The starting design is a 66-residue minibinder that sits with its strands and loops against a peptidyl-prolyl cis-trans isomerase from the Solemya velum gill symbiont.

Target sequence: MSNDINQPPEIITGSIVTMHFSLSLTDGSEAISTFGEEPAHFQMGDGTLMPTLEMVIFGLKQGDKHERILNELESFGPRDSKLVSELPLSDFPDDLQPEPGQIISFSADDGAEAPGEIQSVEDGIVTVDFNHPLAGRDVIFKVEILEVQNGGAM

Starting binder sequence: GRRRVRVQALRRRPGKKNVFEPANWDVALVDLEVPEDASDAEIRRLARRLLREAGYDGFIYNPEDQ

Here is the predicted structure of the unmutated complex.
């Protein structure tokens, strides 16, 4: 049975995979989705997916749908305390009153911009979290396998 | 009426293969107009549609960040 050439190929090491996928937060925010657009096309092991994510799809076949909640160690990583900075309140424009929970854009001297979340404002010090918005979050990884190619002679 | 909500719009940097690496993404703040009484679920559906039409790959909406 395992040698029956009529069995659909399973995703294994080196498989060429065409799939739809999405990454979302448990609240329904969606960081990326290929659904409704062009699917992803990649080879297992080429660096497109981290190894832990490749294990999620290992063994799936054309037509399979799968969904798994990934913790921070399986996805975008934990929040990094080194990306939390203390800034003097005087660095903020007079017409901007930073409040905990606000997300505002910060500019470096070289013109690079990044959002930061205000964590606290105390004693003239503003604590700002510059972590990626997906860091430290549970992430839903949803896949739909469209095609699997296992042609080792190539 | 209508009100504004702020979302973090996400776009993949070109030429980067690892889609799960945070450094391969650009993050921008985008304000969206939504119906005044829109639920969080309705806001997320609107954000998905509007931001994809604007060329972003995704978004993060946290109502506590407003």
């Amino acid at each position: 049975m395992s040698n029956d050439i009529n069995q659909p190929p399973e995703i294994i090491t080196g498989s060429i995979v065409t799939m739809h996928f999405s990454l979302s937060l448990t609240d329904g925010s969606e960081a990326i989705s290929t659904f409704g657009e062009e699917p992803a096309h990649f080879q297992m092991g080429d660096g497109t997916l981290m190894p832990t994510l490749e294990m999620v799809i290992f063994g799936l076949k054309q037509g399979d749908k799968h969904e798994r909640i990934l913790n921070e160690l399986e996805s975008f990583g934990p929040r990094d305390s080194k990306l939390v900075s203390e800034l003097p309140l005087s660095d903020f424009p007079d017409d901007l009153q930073p409040e905990p929970g606000q997300i505002i854009s910060f500019s470096a001297d070289d013109g690079a911009e990044a959002p930061g979340e205000i964590q606290s404002v105390e004693d003239g010090i503003v604590t700002v979290d510059f972590n990626h918005p997906l860091a430290g979050r549970d992430v839903i990884f949803k896949v739909e396998i469209l095609e699997v190619q296992n042609g080792g002679a190539m | 009426g209508r009100r504004r909500v702020r979302v973090q719009a996400l776009r993949r940097r070109p030429g980067k293969k690892n889609v799960f690496e945070p450094a391969n993404w650009d993050v921008a703040l985008v304000d969206l107009e939504v119906p005044e009484d829109a639920s969080d679920a309705e806001i997320r559906r609107l954000a998905r549609r509007l931001l994809r039409e604007a060329g972003y790959d995704g978004f993060i909406y946290n109502p506590e960040d407003q």

The binder's Phe20 rests among the target's Leu23, Met50, Leu53 and Phe76. Its strands cover hydrophobic target residues including Ile32, Ile103 and Pro133, while its first helix forms salt bridges with target Glu30 and Glu37.

All structures and binding changes here are computed predictions, not measurements. Every substitution is in the binder, and each variant is compared with the baseline, the best design so far.

## Position 20

Q: Is the Phe20Tyr variant going to bind the target worse?

A: Yes, it is predicted to bind worse, and its placement becomes uncertain. The loop residue Phe20 lies against target Leu23, Met50, Leu53 and Phe76. Tyrosine adds a hydroxyl, which probably finds neither room nor a hydrogen-bond partner in this greasy pocket. Phe20 stays.

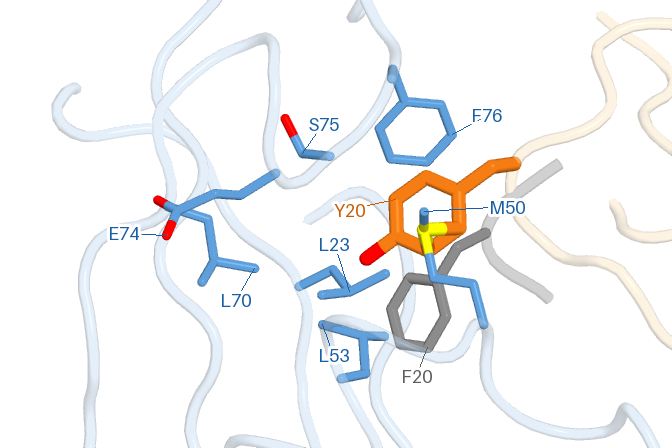
Phe20Tyr near target Leu23, Met50, Leu53 and Phe76, with the old side chain gray, the new one orange and target residues blue. Throughout, dashed lines are the polar contacts of just the one model drawn; only those that persist from model to model count as bonds in the text.

## Positions 6 and 61

Q: Are Arg6Gly and Tyr61Gln together likely to hurt the interaction?

A: Yes, they likely hurt it. In the first strand, Arg6 hydrogen-bonds to the backbone of target Ile103, whereas glycine makes no lasting contact. The loop residue Gln61 keeps tyrosine's backbone hydrogen bond to target Ser29. Elsewhere, binder Asp65 leaves Ile103, and binder Arg48 gains a bond to the target's Phe35 backbone. A looser hold on Ile103 may be the cost, but neither substitution is isolated. Both are dropped.

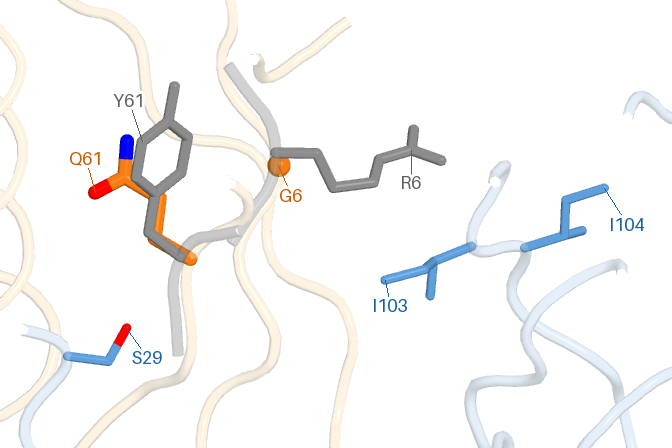
Arg6Gly and Tyr61Gln with target Ser29, Ile103 and Ile104.

## Position 58

Q: True or false: Gly58Asn changes binding very little?

A: False; predicted binding deteriorates sharply, with no dependable placement. Gly58, in the third strand, only grazes target Glu30, Ala31 and Ile32. Its lack of a side chain may be what lets the two chains approach closely. Glycine stays.

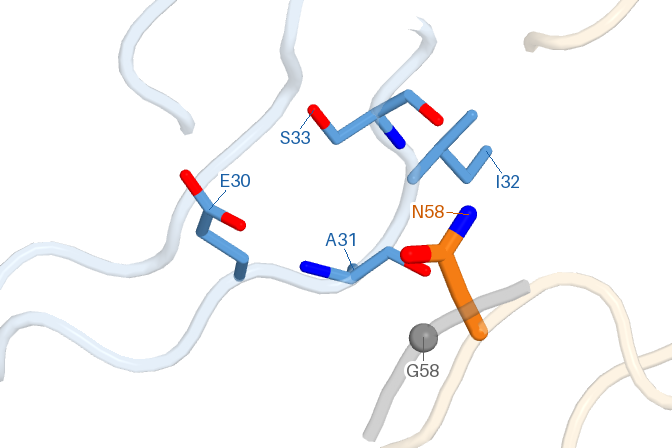
Gly58Asn beside target Glu30, Ala31, Ile32 and Ser33.

## Position 29

Q: If Leu29Tyr were the only difference from the baseline, would binding remain the same?

A: No, it is predicted to decrease greatly, and the binder's position becomes unclear. Leu29, in the second strand, lies against target Ile103, Ile104, Ser105 and Pro115. A long, rigid aromatic side chain is probably too bulky for that surface. The variant is set aside.

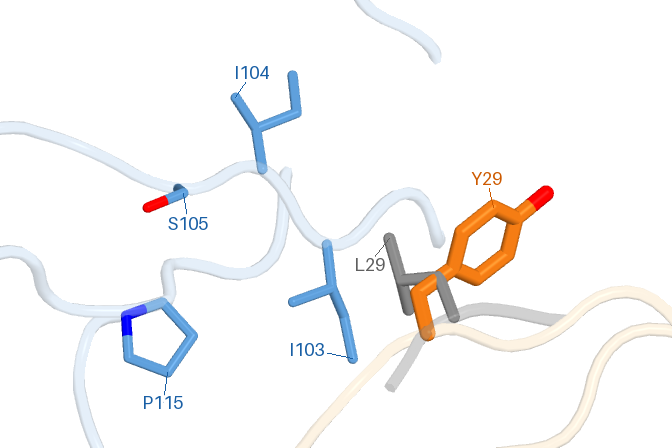
Leu29Tyr beside target Ile103, Ile104, Ser105 and Pro115.

## Position 10

Q: How would you summarise the binding consequence of Leu10Lys?

A: Greatly reduced predicted binding, without a reliable arrangement of the pair. Leu10, in the first strand, touches target Ala31. Lysine would bring a charge to this nonpolar contact, where shedding its water is likely costly. Leucine stays.

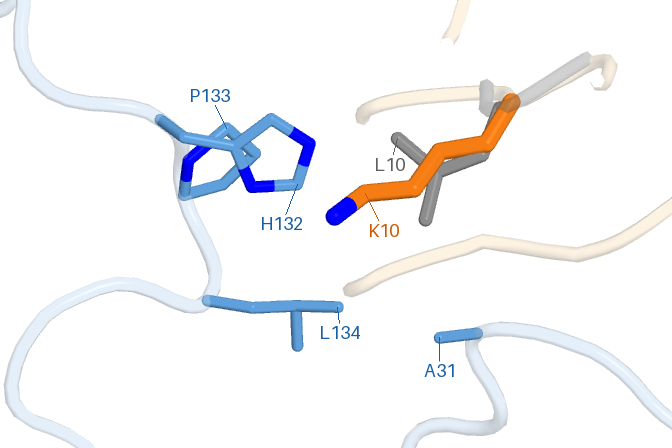
Leu10Lys, overlaid on the baseline pose, with target Ala31, His132, Pro133 and Leu134.

## Position 44

Q: Would you expect Arg44His to destabilise the complex?

A: No, the complex is likely stabilised. From the first helix, Arg44 hydrogen-bonds to the backbone of target Asp27 and touches Gly28. Histidine instead rests against target Glu30 and bonds to its backbone. Binder Phe20 also reaches target Leu70, and binder Arg48 bonds to the Phe35 backbone. The compact ring may let the binder seat more snugly. His44 enters the baseline.

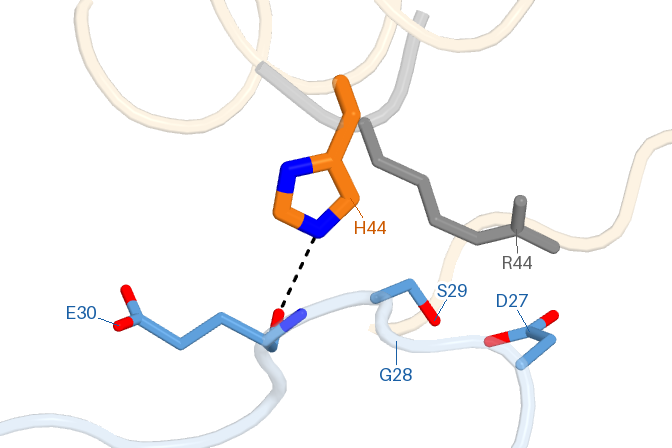
Arg44His beside target Asp27, Gly28, Ser29 and Glu30.

## Positions 29 and 65

Q: Is the variant with Leu29Ala and Asp65Thr going to bind worse?

A: No, it is predicted to bind better. Leu29 contacts target Ile103 and Ile104 in this baseline, while alanine only skims Ile103, Ser105 and Pro115. In the last loop, Thr65 touches target Gly101 where aspartate touched Ile103. Binder Arg6 now leans on Ile103, and binder Ile60 on target Ala31.

Less bulk at 29 may ease the fit, and threonine removes a negative charge that lies near target Glu117 in the starting design. Their shares cannot be separated, and both are carried forward.

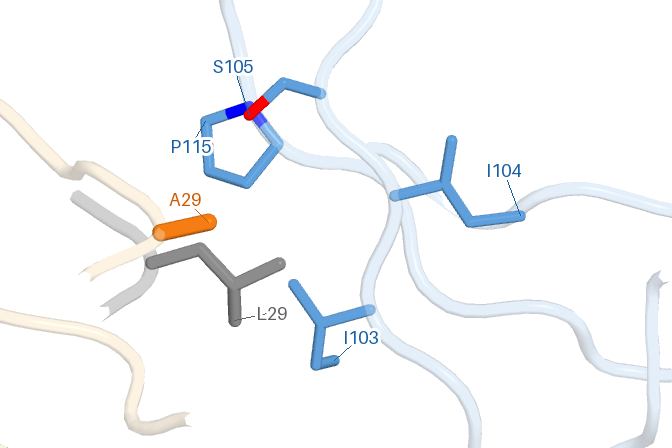
Leu29Ala with target Ile103, Ile104, Ser105 and Pro115.

## Position 52

Q: Is Arg52His likely to hurt the interaction?

A: No, the interaction probably stays the same. In this baseline, the helix residue Arg52 hydrogen-bonds to the backbone of target Ser33; histidine instead touches and bonds to Glu37. Binder Arg48 picks up Ser33, and binder Asn18 gains a backbone bond with target Gly47. One set of polar contacts seems to substitute for another. Arg52 is retained.

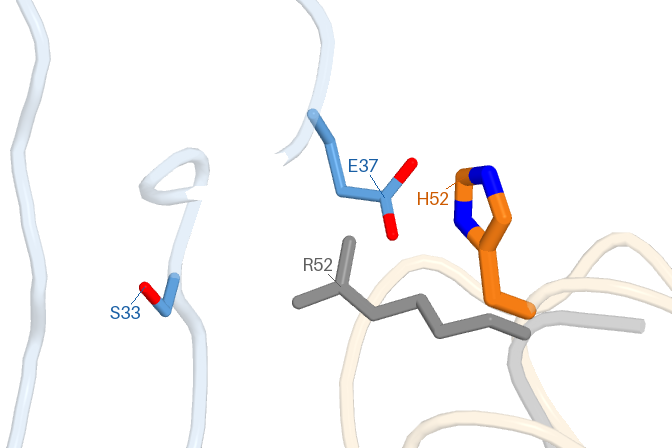
Arg52His with target Ser33 and Glu37.

## Position 10

Q: True or false: Leu10His changes binding very little?

A: False; modelled binding deteriorates greatly, leaving the binder's placement in doubt. Leu10 now lies against target Ile32 and Pro133. A flat, polar ring is probably a poor match for these hydrocarbon side chains. The baseline is unchanged.

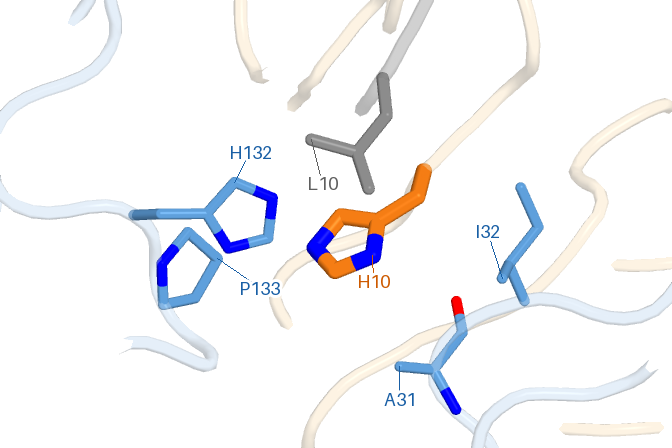
Leu10His among target Ala31, Ile32, His132 and Pro133.

## Position 61

Q: If Tyr61Lys were the only difference, would binding remain the same?

A: No, it is predicted to fall steeply, and no trustworthy complex emerges. Tyr61 only brushes target Ser29 in this baseline, so its contacts do not explain the loss. The ring might support the binder's own structure. Tyrosine stays.

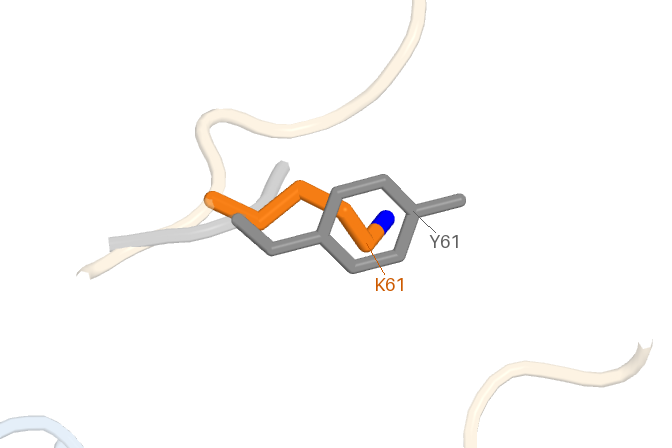
Tyr61Lys, overlaid on the baseline pose, with no target residue near enough to be drawn.

## Positions 20 and 59

Q: What is the binding consequence of Phe20Arg with Phe59His?

A: Much weaker predicted binding, with an uncertain pose. Phe20 is now surrounded by target Leu23, Leu49, Leu53, Leu70, Ser75, Phe76 and Phe141, an unpromising place to bury arginine's charge. Phe59, in the third strand, shares a backbone hydrogen bond with target Ala31. Either substitution could be responsible, and neither is kept.

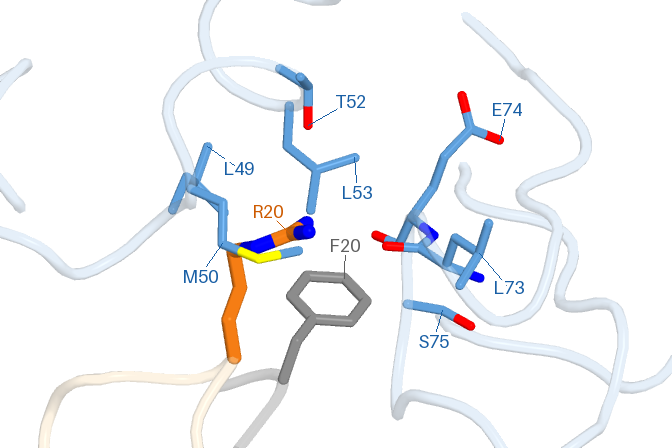
Phe20Arg, overlaid on the baseline pose, near target Leu49, Met50, Leu53 and Ser75.

## Position 59

Q: Would you expect Phe59Asn to destabilise the complex?

A: Yes, it is likely destabilised severely, with no clear docking arrangement. Asparagine could in principle make the same backbone bond to target Ala31. It favors strands less than phenylalanine does, however, and lacks its hydrophobic bulk, so it may fail to hold that backbone in place. Phe59 stays.

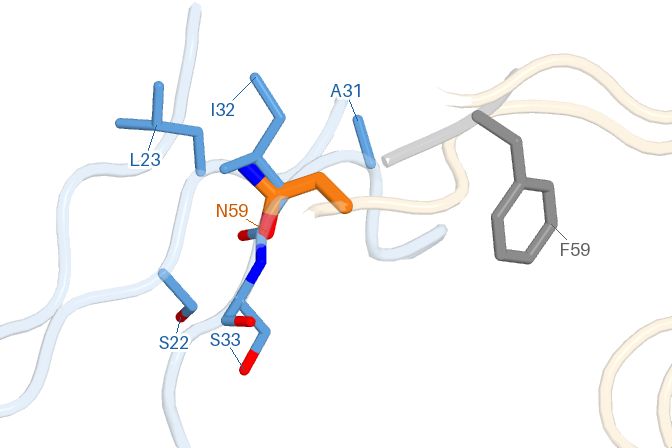
Phe59Asn near target Leu23, Ala31, Ile32 and Ser33.

## Positions 22 and 27

Q: Is the variant with Pro22His and Val27Pro going to bind worse?

A: Yes, far worse in the prediction, which cannot place it reliably. The loop residue Pro22 meets target Phe76 and His132, and Val27 in the second strand meets target Pro115 and Pro133. Histidine gives up proline's rigidity, while proline at 27 removes a backbone NH and may distort the strand. Either could do the damage; both are discarded.

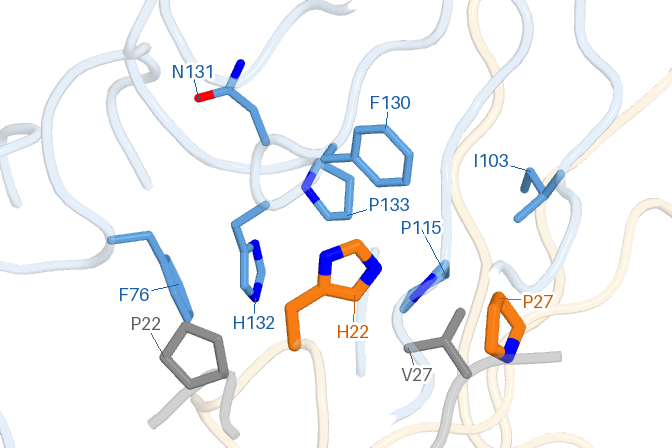
Pro22His and Val27Pro with target Phe76, Pro115, His132 and Pro133.

## Position 18

Q: Is Asn18Glu likely to hurt the interaction?

A: No, predicted binding stays about the same. Both loop side chains make only glancing contact with target Gly47, Thr48 and Met50, although binder Lys17 now touches Gly47. Position 18 is probably exposed enough to tolerate a charge. The baseline keeps asparagine.

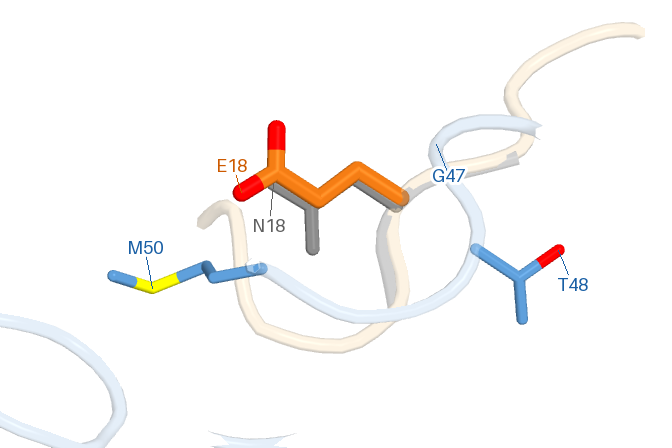
Asn18Glu beside target Gly47, Thr48 and Met50.

## Position 10

Q: True or false: Leu10Ala changes binding very little?

A: False; computed binding drops sharply, and the pose is unresolved. Alanine is nonpolar, but probably too short to reach target Ile32 and Pro133 as leucine does. Taken with lysine and histidine, this suggests that the site needs both hydrophobicity and size. Leucine stays.

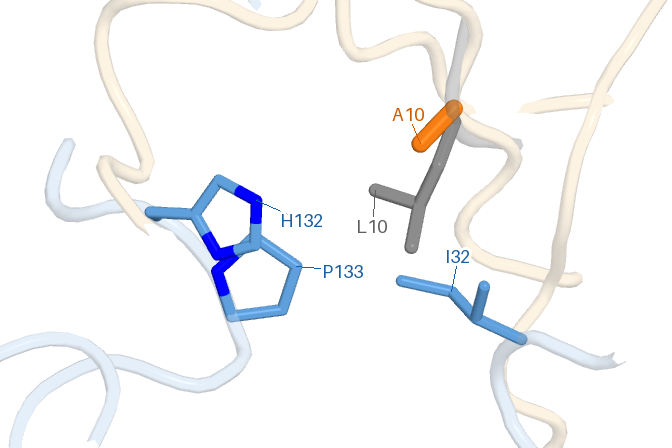
Leu10Ala, overlaid on the baseline pose, with target Ile32, His132 and Pro133.

## Positions 10 and 60

Q: If Leu10Val and Ile60Leu were the only differences, would binding remain the same?

A: No, a large decrease is predicted, with no secure placement. Leu10 contacts target Ile32 and Pro133, while Ile60 in the third strand contacts target Ala31, Pro133 and Leu134. Both replacements remain hydrophobic, but valine is shorter and leucine branches differently from isoleucine. Exact shape around Pro133 may matter, though neither change is tested alone. Both are dropped.

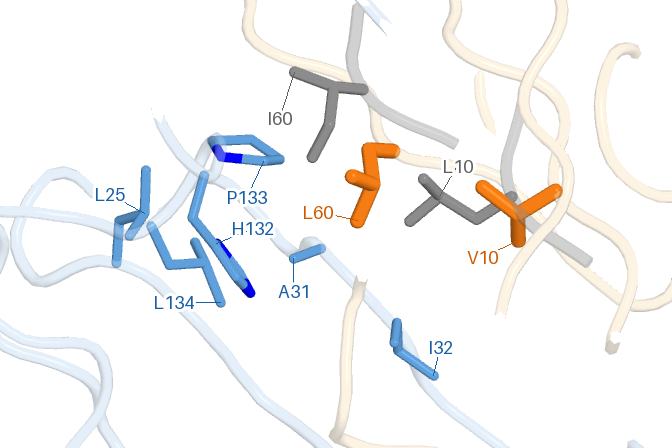
Leu10Val and Ile60Leu with target Ala31, Ile32, Pro133 and Leu134.

## Position 19

Q: How would you summarise the binding consequence of Val19Leu?

A: Enhanced predicted binding. The loop residue Val19 touches target Phe21 and shares a backbone hydrogen bond with Thr48. Leucine preserves both and also rests against Thr48. Next door, binder Asn18 gains a backbone bond with target Gly47 and contact with Met50. The longer side chain seems to settle this loop against the target. Leu19 is kept.

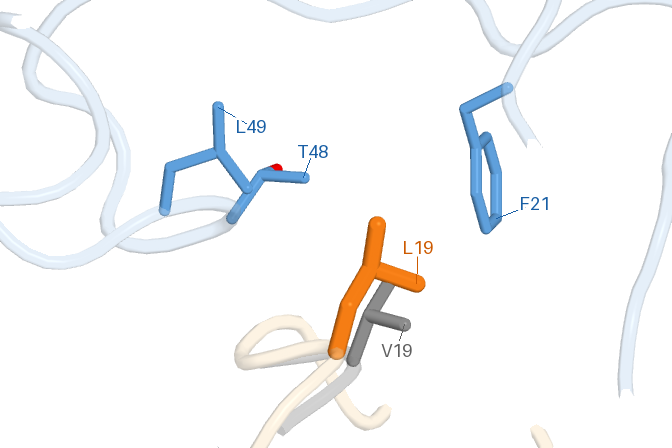
Val19Leu with target Phe21, Thr48 and Leu49.

## What the target wants

The best design carries Val19Leu, Leu29Ala, Arg44His and Asp65Thr. It is predicted to bind far better than the starting design, and its modelled interface is well defined.

Final binder sequence: GRRRVRVQALRRRPGKKNLFEPANWDVAAVDLEVPEDASDAEIHRLARRLLREAGYDGFIYNPETQ

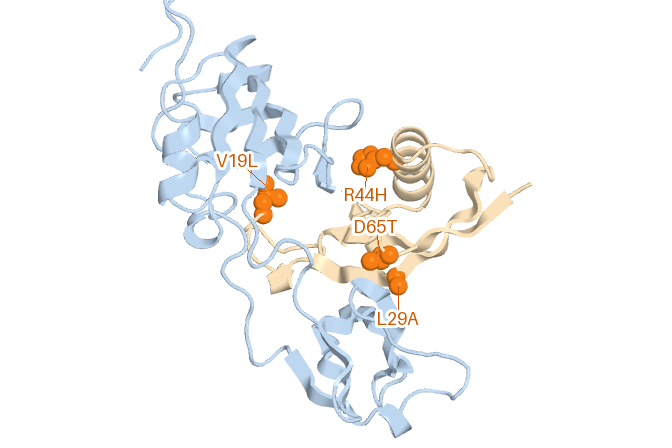
The final complex, with the target pale blue, the binder pale orange and side chains that differ from the start as orange spheres.

The predictions favor a closely fitted hydrophobic centre. Binder Phe20 fills the pocket lined by target Leu23, Leu53, Phe76 and Phe141, and Leu19 beside it covers target Phe21 and Thr48. Binder Leu10, Val27 and Ile60 gather around target Pro133, with leucine preferred to every alternative tried at 10. Binder Pro22 and Trp25 cover target Phe76 and His132, though neither is tested alone.

Along the third strand, they favor glycine at 58 and phenylalanine at 59, whose backbone pairs with target Ala31, followed by tyrosine at 61. Near target Ile103, they favor keeping Arg6 and combining a small Ala29 with a neutral Thr65.

At the polar rim, they favor His44 against target Glu30. Binder Lys17, Arg48 and Arg52 form salt bridges with target Asp46, Glu30 and Glu37 respectively, and positions 18 and 52 tolerate the alternatives tried.

The predictions argue against polar groups at 20, polar or shortened side chains at 10, a bulky ring at 29, asparagine at 58 or 59, and lysine at 61. Even residues that hardly touch the target can be costly to replace.